# Mutations in a minibinder against urease subunit gamma

Target, urease subunit gamma: MNLTPREKDKLLISLAAIVARGRLERGVKLNHPEAVALISDFVVEGAREGRSVADLMQAGAHVVRAENCMEGVPEMLHSVQVEATFPDGTKLVTVHHPIR

Starting binder: SLSGREIFQKILKHKKEGTMTKKTLREILQALINSDDVSEKDKKIVKKFSEIYFSYFGDKESPKKIAKLLLFFFFVVFGDYWQDYLEWKKNN

Backbone model:
């Protein structure tokens, strides 16, 4: 099986998101990498579903709430950039100030 | 067996020295799998990471890239070490 670097990164993001979601469900405060994983996975899955870039940029800012993060994480995470595959091609999605 | 903290310190040393090779990565992942300090649930996740990395990542990753990937994964699984890392960065 030959996977591109992007497809390999997607496998790791998916694994990380599964783990981070478990912590979120247990009420454990999220660190920076965990928040990145959850937001990135949301964008990747949303792109597969055919949601628009504009929709994902907006909705991506509602995936992880500041109250669920360790102190300082919302301020540290200025943006998340995700290269995601849409039905009509690969596009870059940037979620600005994603933890509110 | 090594504690989670001893393993974390080894990761930081390799990151600082630029010596996180594919061989060193394998040794660190095995140390996590063998650690009494790591839950069976977390060991299962470490095993999955190891399978993904060694099945799909080639010999072209630099020690810097390997360290970055390992730390990203490490903090997702062992989230309590994130604050220790931020403190370490201030001094390194």
């Amino acid at each position: 099986m030959n996977l591109t670097p992007r497809e390999k990164d997607k496998l790791l993001i998916s694994l990380a998101a599964i783990v981070a979601r478990g912590r979120l469900e247990r009420g454990v405060k999220l660190n920076h990498p965990e928040a990145v994983a959850l937001i990135s996975d949301f964008v990747v899955e949303g792109a597969r579903e055919g949601r628009s870039v504009a929709d994902l940029m907006q909705a991506g800012a509602h995936v992880v709430r500041a109250e669920n993060c360790m102190e300082g994480v919302p301020e540290m995470l200025h943006s998340v950039q995700v290269e995601a595959t849409f039905p009509d091609g690969t596009k870059l999605v940037t979620v600005h100030h994603p933890i509110r | 067996s090594l504690s989670g903290r001893e393993i974390f310190q080894k990761i930081l040393k390799h990151k600082k020295e630029g010596t996180m090779t594919k061989k060193t990565l394998r040794e660190i992942l095995q140390a996590l799998i063998n650690s009494d300090d790591v839950s069976e649930k977390d060991k299962k996740i470490v095993k999955k990471f190891s399978e993904i990395y060694f099945s799909y990542f080639g010999d072209k990753e630099s020690p810097k890239k390997i360290a970055k990937l390992l730390l990203f994964f490490f903090f997702v699984v062992f989230g309590d070490y994130w604050q220790d890392y931020l403190e370490w960065k201030k001094n390194n």

All structures and outcomes described here were predicted by computation, and none was measured experimentally.

## 1. Phe49→Leu

The mutation Phe49→Leu, in binder helix 3, was predicted to be strongly deleterious. Phenylalanine had rested against target Leu12, whereas the leucine variant could not be placed reliably on the target. The smaller side chain may have left this hydrophobic contact underfilled. The starting design remained the incumbent.

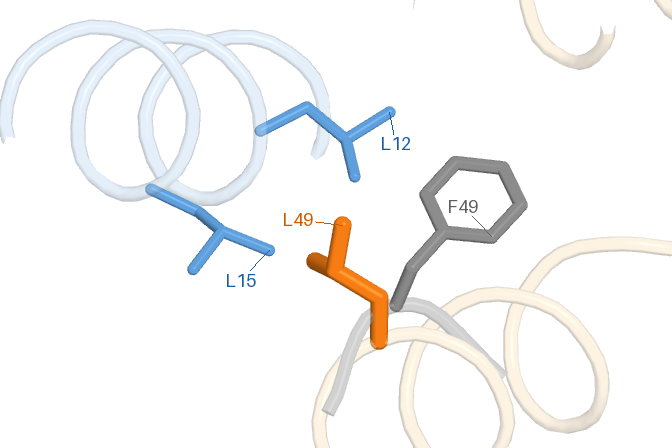
Phe49→Leu near target Leu12 and Leu15, with the variant laid onto the earlier pose, the old side chain gray, the new one orange and target residues blue. Dashes in these pictures mark polar contacts in a single prediction; the description keeps to bonds found in a majority of the models.

## 2. Val77→Tyr

In binder helix 4, Val77→Tyr brought a large predicted loss. Valine had only grazed target Val19 and Arg23, and with tyrosine no convincing complex emerged. Light contact need not mean spare room, and the ring was probably too bulky.

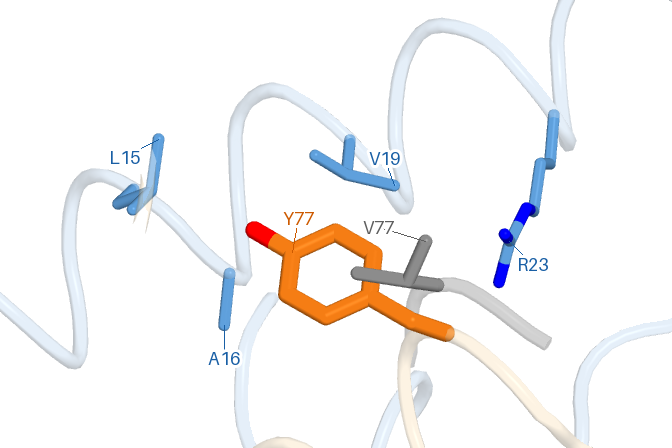
Val77→Tyr beside target Leu15, Ala16, Val19 and Arg23.

## 3. Phe75→Tyr

Phe75→Tyr, also in helix 4, was predicted to be highly deleterious. Phenylalanine had lain against target Pro33, with a backbone hydrogen bond to target Asn31, but the variant had no dependable binding geometry. Tyrosine adds only a hydroxyl, suggesting that extra length or polarity was poorly tolerated here.

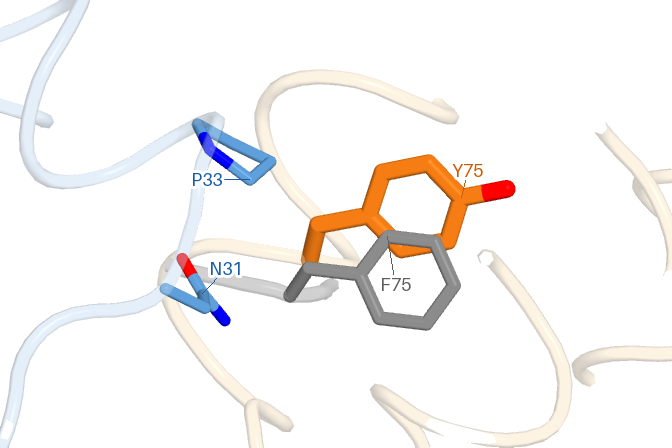
Phe75→Tyr with target Asn31 and Pro33.

## 4. Phe57→Glu

A large predicted gain followed Phe57→Glu, in the binder loop after helix 3. Phenylalanine had touched target Lys8 and Leu12, while glutamate held no consistent contact. Elsewhere, binder Ile45, Ile52 and Ser55 gained packing against target Leu15, Lys8 and Leu3, respectively. Binder Tyr56 lost its backbone hydrogen bond to target Lys8 and its contact with target Leu11.

Removing the ring may have let helix 3 settle more favorably, and a negative charge may have suited the surroundings of target Lys8. This variant became the incumbent.

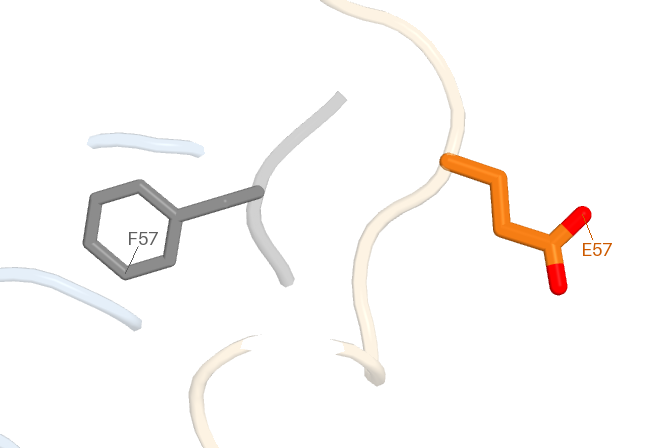
Phe57→Glu, with the old binder laid onto the new pose and no target residue near enough to draw.

## 5. Phe72→Ile

The helix 4 mutation Phe72→Ile produced a large predicted loss. The ring had spanned target Ala16, Pro33, Val36 and Ala37, whereas isoleucine merely brushed Pro33. Although still hydrophobic, the shorter, branched side chain apparently could not cover this patch.

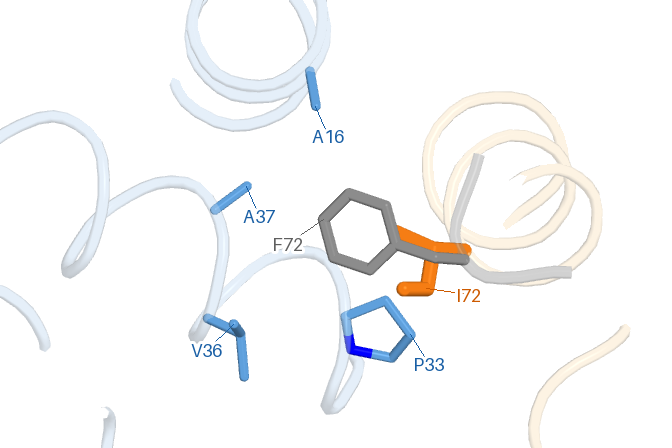
Phe72→Ile among target Ala16, Pro33, Val36 and Ala37.

## 6. Ile45→Lys

Ile45→Lys, in binder helix 3, was predicted to be deleterious. Isoleucine had contacted target Leu15 and Val19. Lysine kept only the Val19 contact and brought a positive charge near target Arg23, so both reduced packing and repulsion plausibly contributed.

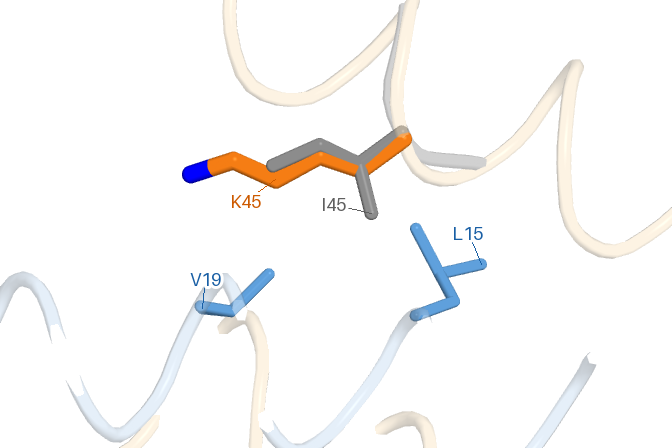
Ile45→Lys next to target Leu15 and Val19.

## 7. Ser55→Ala

At the end of binder helix 3, Ser55→Ala was predicted to be neutral. Both residues sat against target Leu3, suggesting that this contact did not need the hydroxyl. The incumbent kept serine.

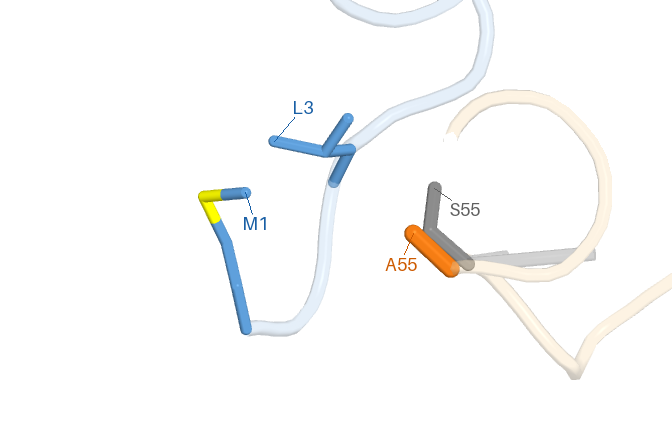
Ser55→Ala alongside target Met1 and Leu3.

## 8. Leu69→Met

Leu69→Met, in binder helix 4, gave neither a predicted gain nor a loss and was not kept. Methionine preserved leucine's contact with target Leu12, although binder Tyr56 lost touch with target Thr4. Either nonpolar chain seemed adequate.

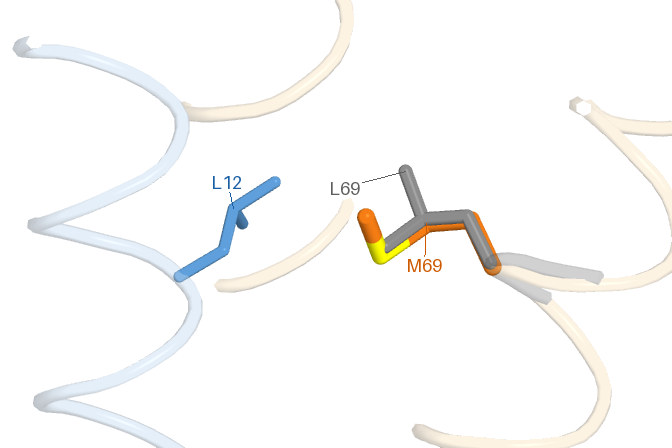
Leu69→Met with target Leu12.

## 9. Asp59→Pro

The prediction for Asp59→Pro, in the binder loop, was neutral. Neither residue engaged the target steadily. Binder Tyr56 lost its packing against target Thr4, and binder Glu61 lost its salt bridge to target Lys8. The contacts did not explain why these losses carried no evident cost. Aspartate stayed.

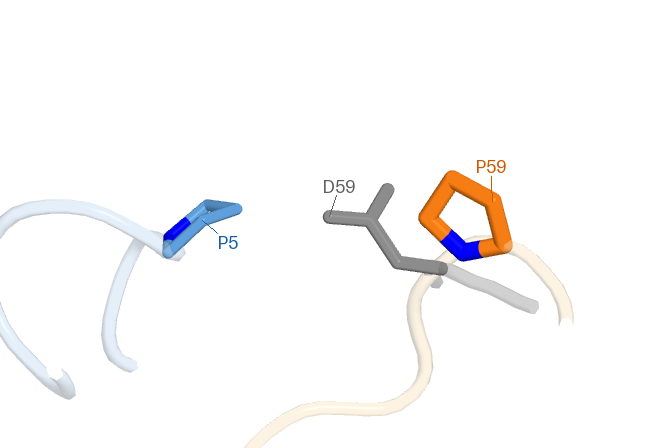
Asp59→Pro near target Pro5.

## 10. Val76→Met

A large predicted loss came with Val76→Met in binder helix 4. Valine had nestled among target Ala16, Val19, Pro33 and Glu34, with a backbone hydrogen bond to target Arg23. With methionine, the binder's placement became uncertain, probably because the longer chain overfilled a snug site.

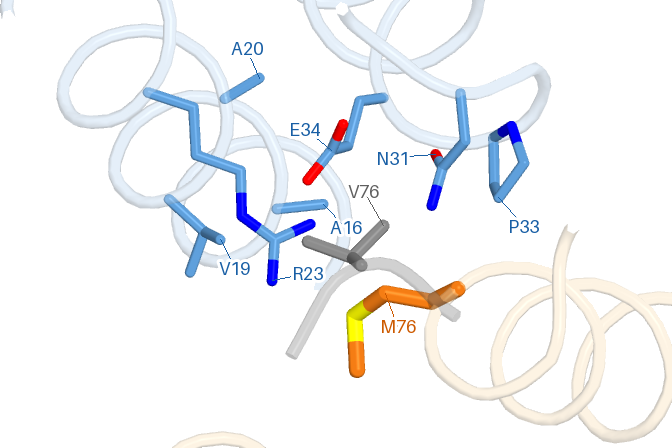
Val76→Met amid target residues including Ala16, Val19, Arg23, Pro33 and Glu34.

## 11. Tyr56→Val

Tyr56→Val, in the binder loop, was predicted to be beneficial. Tyrosine had touched target Leu3, Thr4 and Pro5, while valine touched Leu3, Pro5 and Lys8. Binder Asp59 also gained a salt bridge to target Lys8. A smaller side chain may have let the acidic loop approach that lysine more closely. The new incumbent carried this mutation together with Phe57→Glu.

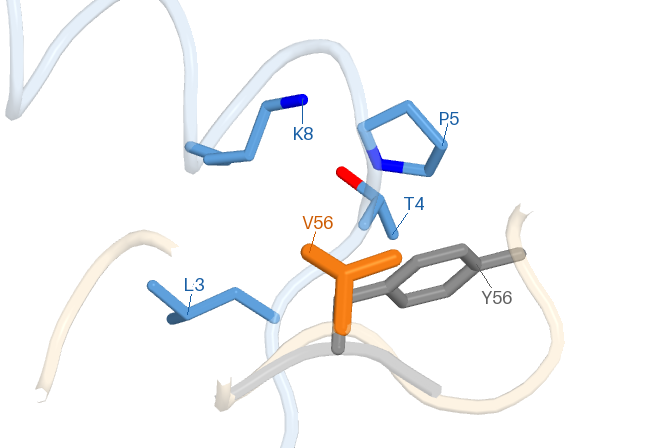
Tyr56→Val beside target Leu3, Thr4, Pro5 and Lys8.

## 12. Glu61→Gly

Further along the loop, Glu61→Gly led to a predicted loss. Glutamate's salt bridge to target Lys8 vanished, and glycine supplied no lasting contact. The backbone hydrogen bond between binder Ser55 and target Leu3 also disappeared. Since the same bridge had been lost without evident cost in trial 9, the missing hydrogen bond or glycine's flexibility may have contributed.

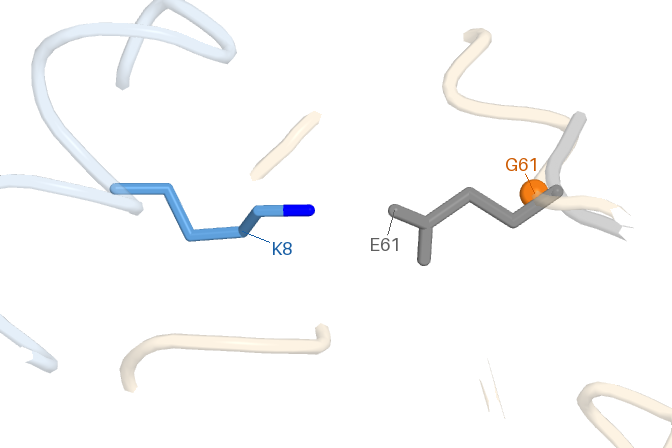
Glu61→Gly with target Lys8.

## 13. Phe75→Leu

Phe75→Leu, in binder helix 4, yielded a predicted gain. Leucine retained both the backbone hydrogen bond to target Asn31 and the packing against target Pro33, so the contacts alone did not explain the difference. Together with the tyrosine result, it suggested a preference for a compact nonpolar side chain. The mutation joined the incumbent.

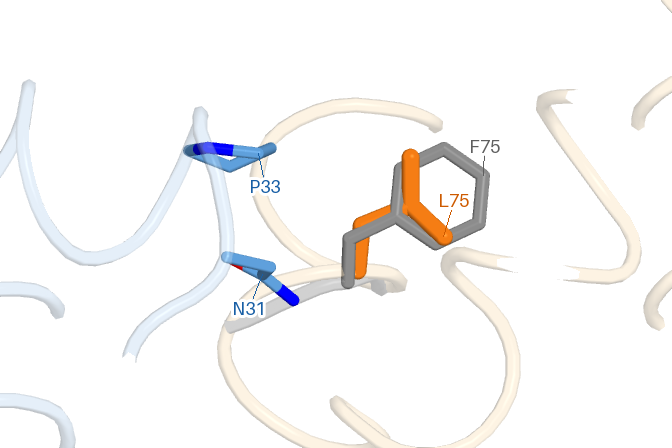
Phe75→Leu next to target Asn31 and Pro33.

## 14. Val56→Ala

Back in the binder loop, Val56→Ala was predicted to be neutral. Alanine still met target Leu3 and Lys8 but gave up target Pro5, which binder Asp59 now touched. Both small residues seemed to fit where tyrosine had been less suitable. Valine was retained.

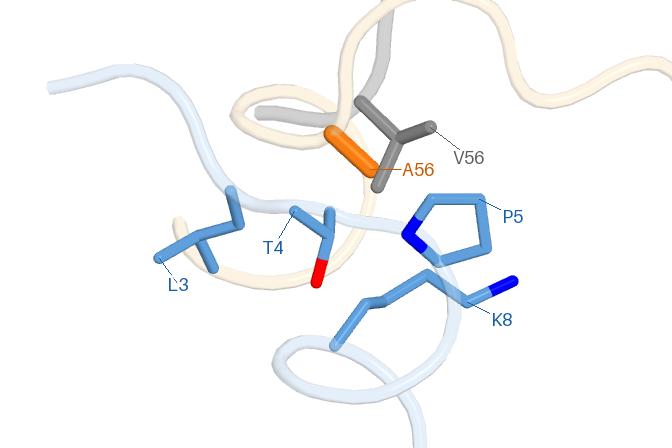
Val56→Ala near target Leu3, Thr4, Pro5 and Lys8.

## 15. Gln83→Met

No clear predicted change resulted from Gln83→Met in binder helix 5. Both side chains leaned on target Met70, so greater hydrophobicity apparently added little there. The incumbent kept glutamine.

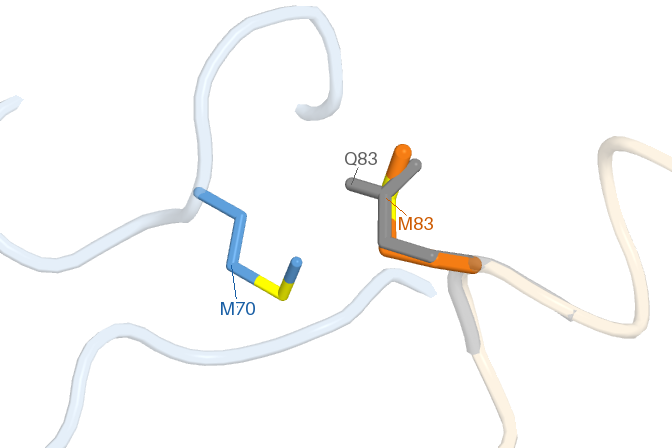
Gln83→Met beside target Met70.

## 16. Ser55→Ala

Applied to the updated incumbent, Ser55→Ala was again predicted to be neutral. Serine's hydrogen bond to the backbone of target Met1 gave way to alanine packing against that residue, perhaps an even exchange. The packing and backbone hydrogen bond with target Leu3 persisted. Serine stayed.

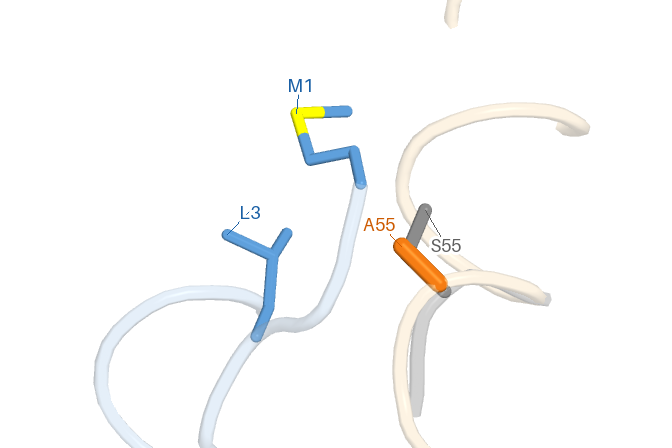
Ser55→Ala with target Met1 and Leu3.

## The final design and what the predictions favored

The best design carried Tyr56→Val, Phe57→Glu and Phe75→Leu, which together gave a large predicted gain over the start.

Final binder: SLSGREIFQKILKHKKEGTMTKKTLREILQALINSDDVSEKDKKIVKKFSEIYFSVEGDKESPKKIAKLLLFFFLVVFGDYWQDYLEWKKNN

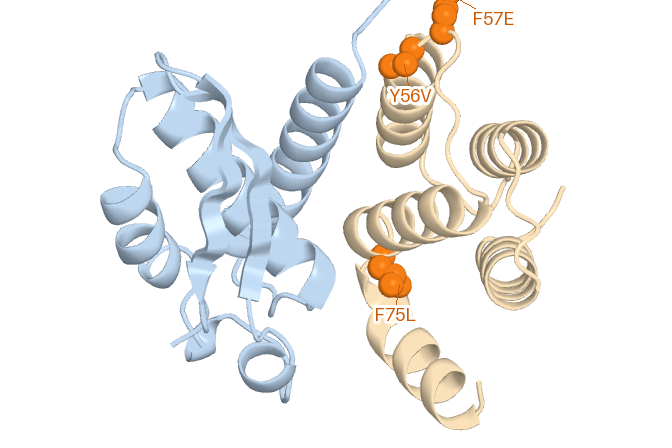
The whole final complex, with the target pale blue, the binder pale orange and the mutated binder side chains Val56, Glu57 and Leu75 as orange spheres.

The predictions favored a closely fitted hydrophobic face on binder helices 3 and 4. On helix 3, this meant nonpolar Ile45 against target Leu15 and Val19, and aromatic Phe49 against target Leu12. On helix 4, it meant the broad ring of Phe72, compact Val76 and aliphatic Leu75 around target Pro33, with small Val77 near target Arg23. Binder Ile52 and Trp82 extended the packing but were never varied.

Near the target's N-terminus, the predictions favored a binder loop with a small nonpolar residue at 56 and glutamate over phenylalanine at 57. In the final model, binder Glu57 touched target Asn2, while binder Asp59 and Glu61 formed salt bridges to target Lys8. Binder positions 55, 69 and 83 tolerated the substitutions tried.

On the binder, the predictions argued against shrinking the rings at 49 and 72, enlarging the valines at 76 and 77, adding a hydroxyl at 75, placing glycine at 61, or bringing a positive charge at 45 close to target Arg23.